# Fitting a minibinder to a helical face of a Streptomyces protein

How does a small protein grip a surface where leucines and tyrosines lie among hydroxyl groups and charges? It has to cover the greasy parts without stranding polar groups away from water. That is the problem set for a 78-residue minibinder by our target, a PH domain-containing protein from Streptomyces.

Target sequence: MDDKDERRQWLMEVHAERDRLLPLRSEATRTTIGMLRGNAAHASQPDLVPYLNLTYLMAVKEGRGEDELMAFALSLANWAVSAVVDLAQHTNRTVEQVLDSYETAIMAAAEAEAEADEEDRADQADEEQP

Starting binder: SIDEDLLIAFISAVLAIIVSAVESNDVEGGERRIRAAYRAFRRAVPPEDKDDAERVLRAALRLLRKIVRHFERLRRRQ

In silico complex, binder last:
């Protein structure tokens, strides 16, 4: 079997896996809404949110199984796309413009963190302890 | 596998209990409250799903302890 046949076989297996997960989509959507509502209910505790999201994911894995967890991850991705599309429409931008603005903000945050780290190193070099 | 609406309801209670236990630094009270919520959840789950329900309980208790301990350490550094 040559490399093209291996790639075709792999793609067929991926599509079969996706088709197996499709019937779980409605339930995964309800789980997604439940998670987002939990985040909104605890928005005043932003430091806790990643841990609450982890608790949600682990409970789904243990209570529903790996297929439901995968369907839930796909649902979260679809909701993220929908939210970006809605934001683009609300702000009269294309989806690519919204994504470019996120990438620019990420790059700006990374540059600011690198500058803070350099300042911390310089301050540590000046402040020696005996 | 466990009915989706039952699972979502139990998870919502667990999240609220974890938040309260972090705020009060009370892991034992959080464990008591999660086990209390679990009794209603377990009654609603059919017999074929009770092993799954117990796995959810064990995961919830494990995460409660880790999360409360983590935030206790952060507060002590202030």
């Amino acid at each position: 079997m040559d490399d093209k046949d291996e790639r075709r076989q792999w793609l067929m297996e991926v599509h079969a896996e996706r088709d197996r997960l499709l019937p779980l989509r409605s339930e995964a959507t309800r789980t997604t809404i439940g998670m987002l509502r939990g985040n909104a209910a605890h928005a005043s505790q932003p430091d806790l949110v990643p841990y609450l999201n982890l608790t949600y994911l682990m409970a789904v894995k243990e209570g529903r199984g790996e297929d439901e967890l995968m369907a839930f991850a796909l649902s979260l991705a679809n909701w993220a796309v929908s939210a970006v599309v809605d934001l683009a429409q609300h702000t009269n931008r294309t989806v690519e413009q919204v994504l470019d603005s996120y990438e620019t903000a990420i790059m700006a945050a990374a540059e600011a963190e690198a500058e803070a780290d350099e300042e911390d190193r310089a301050d540590q070099a000046d402040e020696e302890q005996p | 596998s466990i009915d989706e609406d039952l699972l979502i309801a139990f998870i919502s209670a667990v999240l609220a209990i974890i938040v309260s236990a972090v705020e009060s630094n009370d892991v034992e009270g959080g464990e008591r409250r999660i086990r209390a919520a679990y009794r209603a959840f377990r009654r609603a789950v059919p017999p074929e799903d009770k092993d799954d329900a117990e796995r959810v309980l064990r995961a919830a208790l494990r995460l409660l302890r880790k999360i409360v301990r983590h935030f206790e350490r952060l507060r002590r550094r202030q």

Every structure and outcome here is computed, with no experiment behind it. Each candidate carries one or more swaps in the binder and is compared with the working design, the best so far. At the start, the binder has no reliable placement on the target.

## Binder helices 1 and 3

Is E4K expected to increase affinity for the target?

Result: No; a decrease is expected. The swap reverses a charge early in helix 1, but neither version can be placed with confidence, so contacts cannot explain the loss.

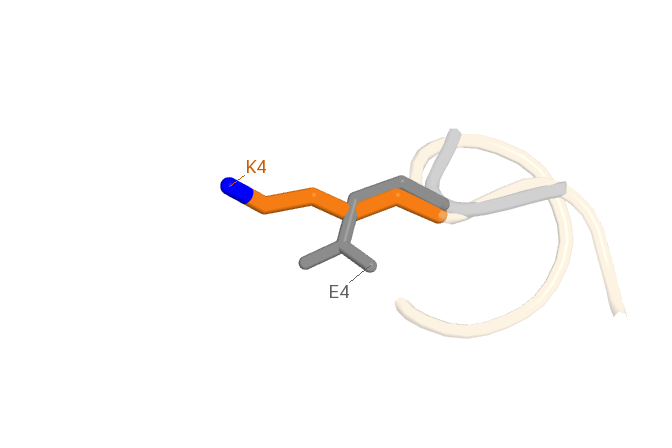
E4K, with the old binder laid onto the new pose, the old side chain gray and the new one orange; target residues, blue in other close-ups, are too distant to draw. Each close-up shows one of several predicted models, with close polar atoms joined by dashes; only those that persist from model to model count as bonds in the text.

What is your call on I67W: keep, cut or indifferent?

Result: Cut; predicted binding worsens. A bulky indole replaces isoleucine on helix 3, and the placement remains uncertain, as does the cause.

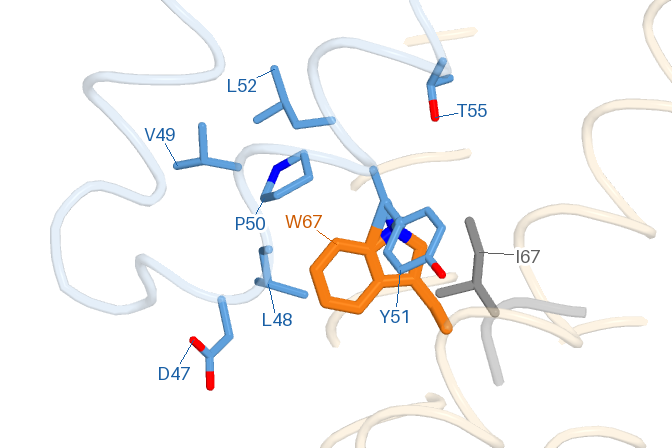
I67W with nearby target residues, including L48, Y51 and T55.

What does L15T do to binding strength?

Result: Predicted strength increases, and L15T enters the working design. The binder now has a credible pose, with T15 on helix 1 resting against target L52, T55 and Y56. A small, partly polar side chain may suit this mixed patch in the present sequence, though there are no earlier contacts for comparison.

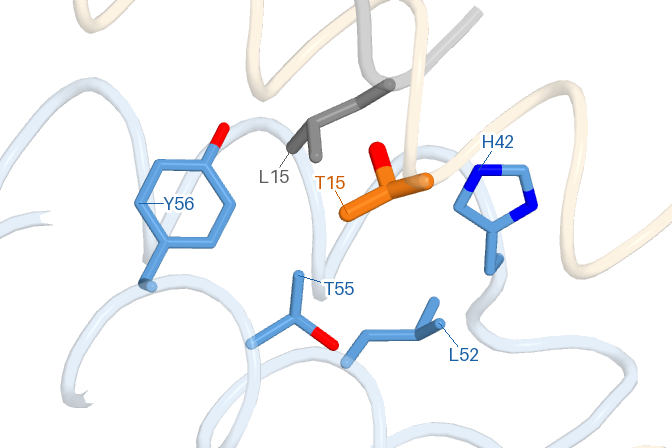
L15T beside target H42, L52, T55 and Y56.

## The far ends of the helices

Should we expect F71Y to raise affinity?

Result: No; it is expected to fall. Binder F71, late in helix 3, lies against target D47, L48 and Y51. With tyrosine the pose becomes unreliable, perhaps because the added hydroxyl is costly to accommodate.

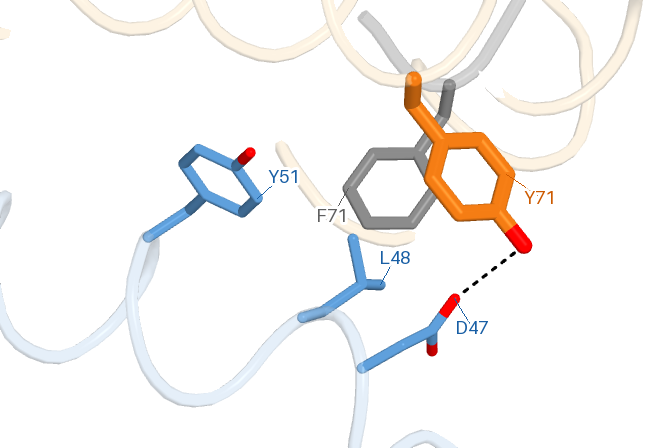
F71Y beside target D47, L48 and Y51.

Keep, cut or indifferent: where does E23D fall?

Result: Indifferent; modelled binding is about level, so E23 stays. Either acid on helix 1 hydrogen-bonds to target Q45, suggesting that the shorter reach is enough.

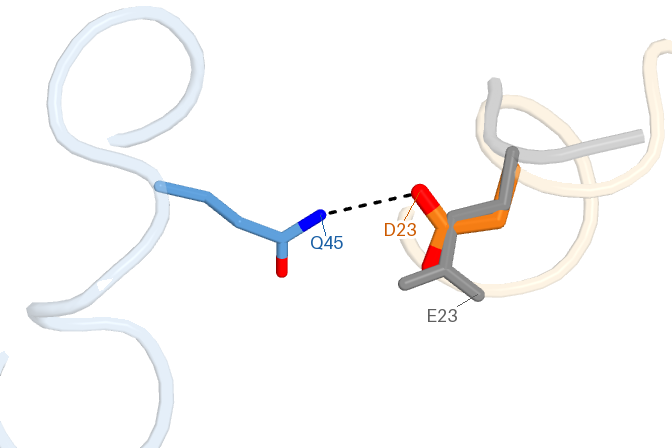
E23D beside target Q45.

How does R77K affect binding strength?

Result: Predicted strength is essentially unaffected, and R77 stays. At the end of helix 3, lysine preserves both the positive charge and the salt bridge to target D120.

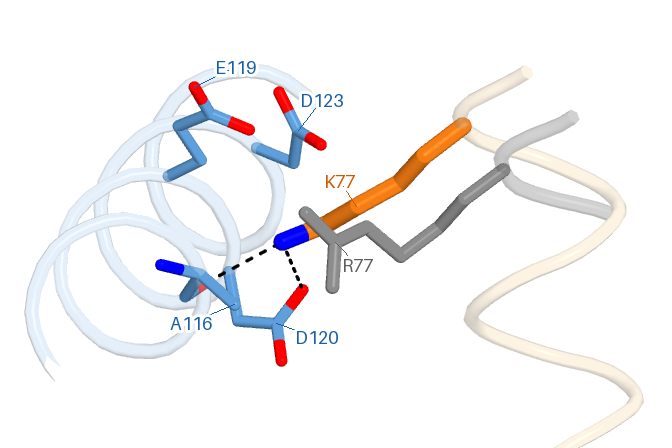
R77K near target A116, E119, D120 and D123.

Is I67F likely to increase affinity?

Result: No; a decrease is predicted. Binder I67 sits against target Y51, and with phenylalanine the binder no longer has a dependable placement. Both aromatic replacements have lost, which suggests this spot prefers a compact aliphatic side chain.

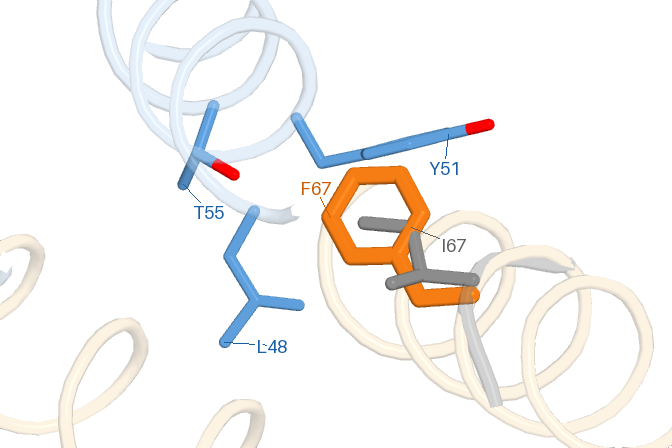
I67F beside target L48, Y51 and T55.

## The target's central helix and its flanks

Would you keep A60L, cut it or call it indifferent?

Result: Keep; computed binding improves. Alanine on helix 3 makes no lasting contact, whereas leucine reaches target T55, and binder V56 now meets target A59. The added nonpolar packing may outweigh what helix 1 gives up: binder E4's contact with target E27, and the links from binder S12 and T15 to target Y56.

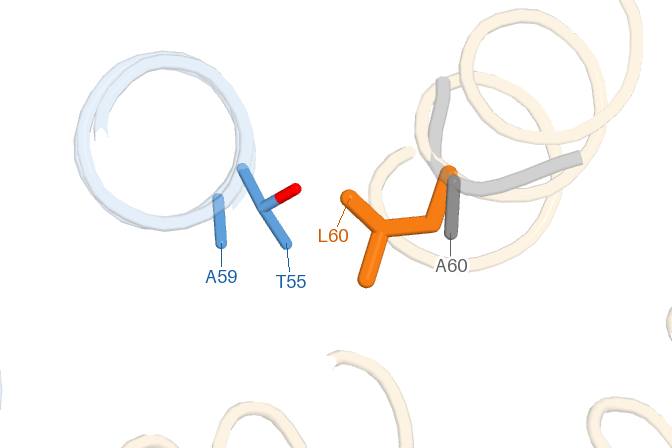
A60L beside target T55 and A59.

What is the impact of E4V?

Result: Predicted binding strengthens, and the swap is carried forward. Glutamate touches target R30 and hydrogen-bonds to the side chain and backbone of target T31. Valine instead leans on target E27 and R64. Since lysine also fared poorly, an uncharged group against the carbon stems of these residues may be the better fit.

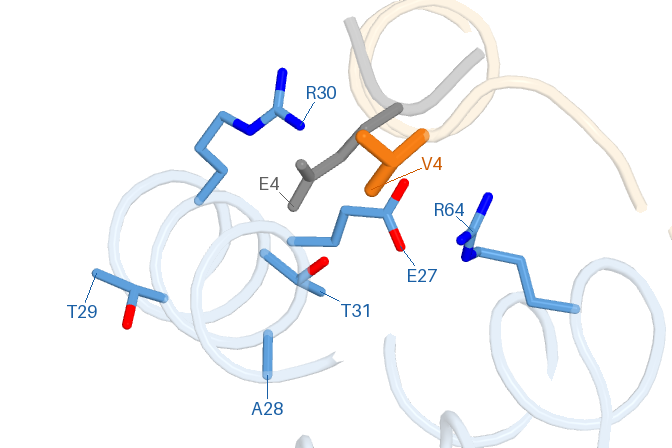
E4V among target residues including E27, R30, T31 and R64.

Is T15L, a return to the original residue, expected to increase affinity?

Result: Yes, an increase is expected, and leucine rejoins the working design. It keeps threonine's contacts with target L52 and T55 and adds target G38 and Y56, although binder L60 leaves target T55. Why the reversal? A60L and E4V have arrived in between, so the preference at position 15 appears to depend on the rest of the binder.

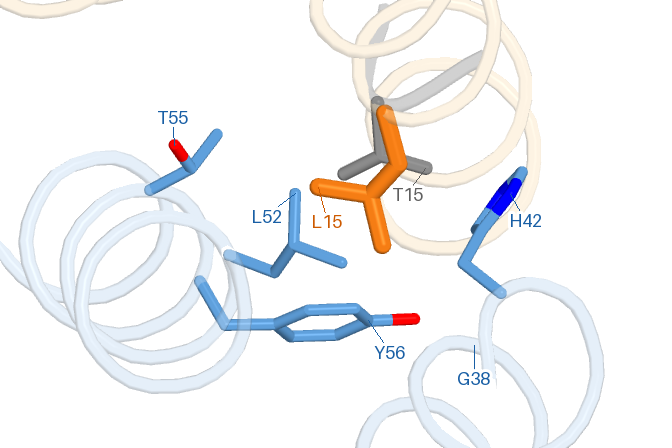
T15L among target G38, H42, L52, T55 and Y56.

What is your call on the binder swap A59V?

Result: Indifferent; predicted binding hardly moves, so alanine stays. On helix 3, alanine only grazes target E62, while valine settles against target M58 and E62. Binder L63 gains target T55, but binder L7 and L60 lose target A59, so the changes may cancel.

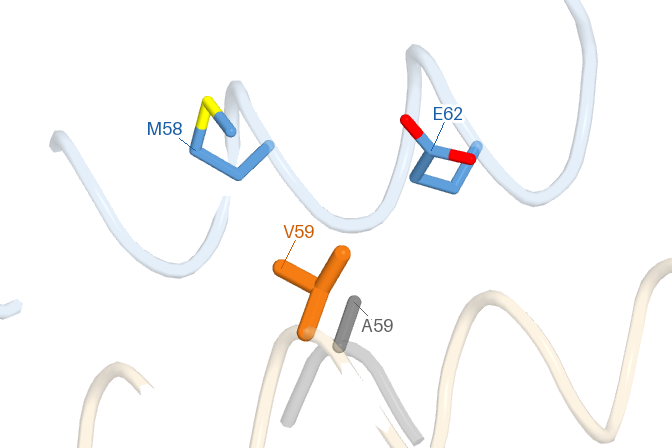
Binder A59V beside target M58 and E62.

What do I2L, V4S and L60F together do to binding strength?

Result: Modelled strength decreases, and none is kept. In the binder's opening loop, L2 still touches target G63 but lacks I2's backbone hydrogen bonds to target G63 and R64. Binder S4 trades valine's packing for a hydrogen bond to target R64, and binder F60 reaches target T55 as well as A59. Elsewhere, binder D52 gains target G63, binder I8 loses target R30 and T31, and binder L15 loses target G38. Helix 1 may be loosening, but no single swap can be blamed.

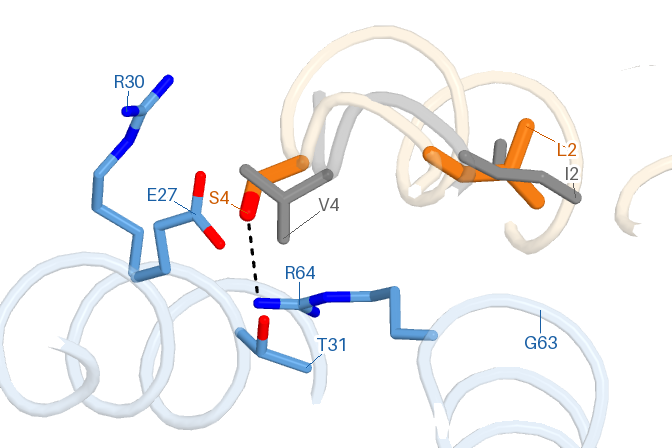
V4S and I2L near target E27, R30, T31, G63 and R64.

## The rim around target H42 and L48

Should A16D increase affinity?

Result: No; little change is expected, and A16 stays. Alanine on helix 1 just brushes target H42, while aspartate hydrogen-bonds to it. The bond may only repay the cost of taking water from the carboxylate.

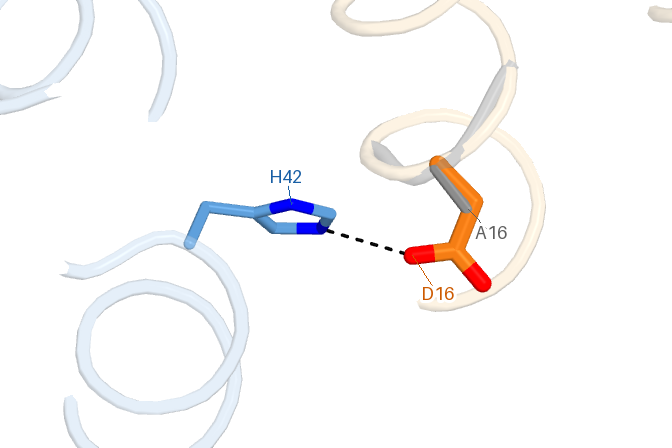
A16D beside target H42.

In the present working design, is F71Y a keep, a cut or indifferent?

Result: Cut; predicted binding worsens again. Tyrosine retains the packing against target D47, L48 and Y51 and adds a hydrogen bond to the D47 backbone. Binder L60 and L63 gain target T55, but binder V19 loses target L52 and binder L63 loses target M58. Accommodating the hydroxyl seems to cost more than its bond returns.

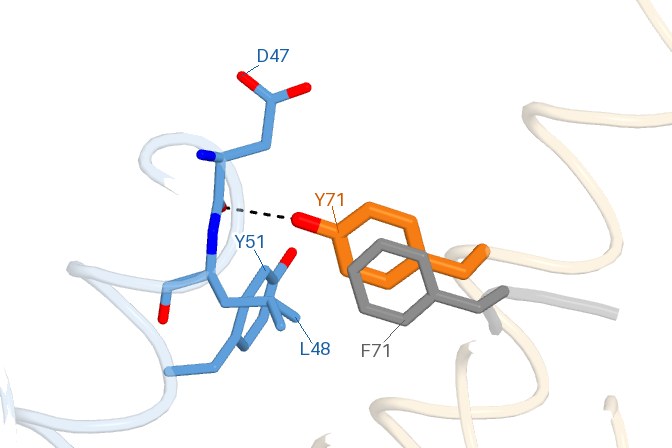
F71Y with target D47, L48 and Y51.

How do V19L, V22L and A59I together affect binding?

Result: Predicted strength drops sharply, and all are discarded. On helix 1, V19 contacts target H42, L48 and L52, whereas L19 meets only target Q45. Binder L22 loses valine's hold on target L48, and binder L15 loses target G38, T55 and Y56. Helix 3 gains contacts, I59 with target M58 and E62 and L63 with target Y51 and T55. The larger residues may push helix 1 away, though their effects are not separated.

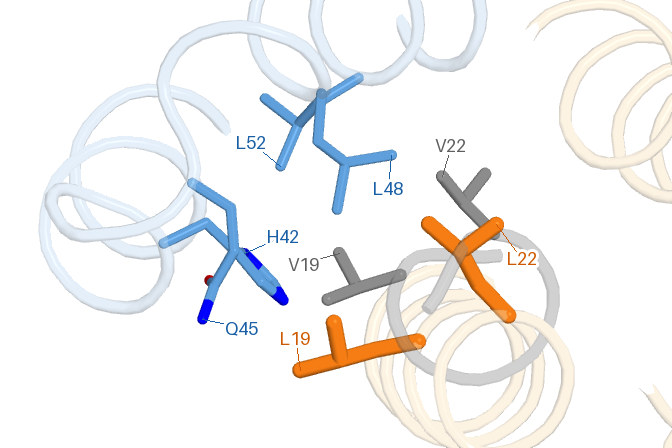
V19L and V22L near target H42, Q45, L48 and L52.

## The middle of binder helix 1

Is I11F expected to raise affinity?

Result: No; a large decrease is expected. Both side chains lie against target Y56 and A59, while binder L63 gains target T55 and binder L60 loses target A59. These modest shifts do not explain so large a loss; the rigid ring may simply fit badly.

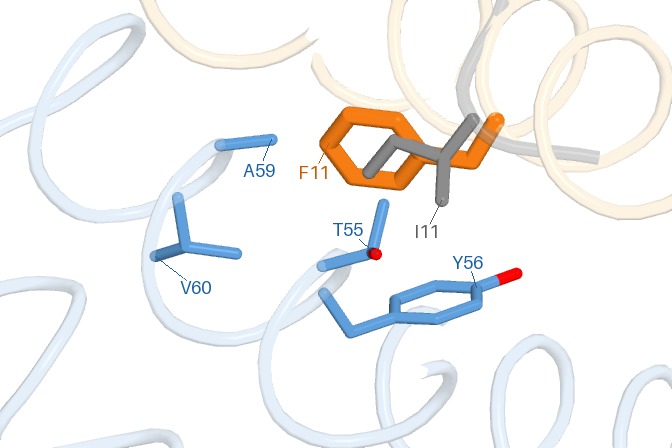
I11F among target T55, Y56, A59 and V60.

What is your call on A13T, L15Q and V19A together?

Result: Keep; predicted binding improves. Binder position 13 makes no stable contact before or after. Binder Q15 gives up leucine's contacts with target G38 and Y56, stays against target L52 and T55, and hydrogen-bonds to the L52 backbone and to T55. Binder A19 only skims the rim where valine packed.

Binder I11, I18 and R55 gain target T55, L52 and E62 respectively, while binder V22 and L60 lose target L48 and A59. Glutamine's bonds and the smaller residue at 19 may help helix 1 settle, but the credit belongs to the set.

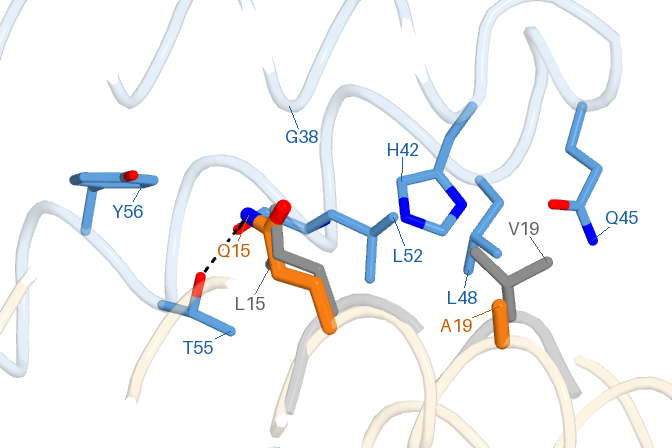
L15Q and V19A among target residues including H42, L48, L52 and T55.

## The whole interface

That candidate is the best overall. It carries E4V, A13T, L15Q, V19A and A60L, has a confidently modelled interface, and is predicted to bind far better than the start.

Final binder: SIDVDLLIAFISTVQAIIASAVESNDVEGGERRIRAAYRAFRRAVPPEDKDDAERVLRALLRLLRKIVRHFERLRRRQ

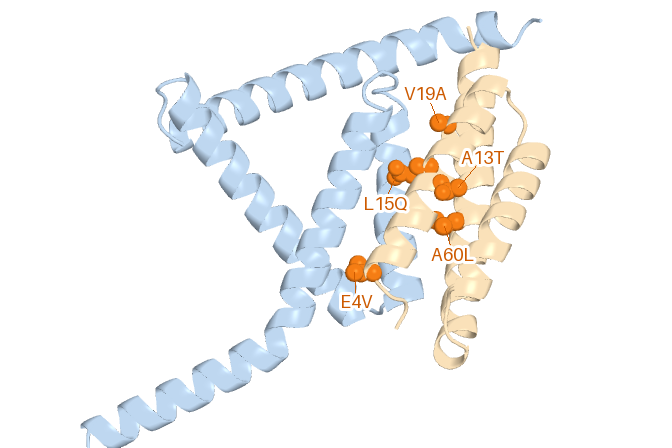
The final complex, with the target pale blue, the binder pale orange and side chains that differ from the start as orange spheres.

So what does this target want? The predictions favor two helices presenting mostly aliphatic side chains to the target stretch from Y51 to A59, through binder I11, I18, V56, L60, L63 and I67. Within that surface, binder position 15 should pack against target L52 and T55. Its best residue depends on context, with glutamine favored in company with T13 and A19.

At one end, the predictions favor a small nonpolar residue at binder position 4, accompanied by backbone hydrogen bonds from binder I2 to target G63 and R64. At the other, they favor phenylalanine at binder position 71. Salt bridges from binder D5 to target R30 and from binder R55 to target E62 border the interface, though neither is tested alone.

The predictions argue against the aromatic swaps tried at binder positions 11 and 67, tyrosine at 71, and enlarging 19, 22 and 59 together. They also give no reason to add a hydrogen bond for its own sake: those from binder D16 and Y71 bring no predicted gain.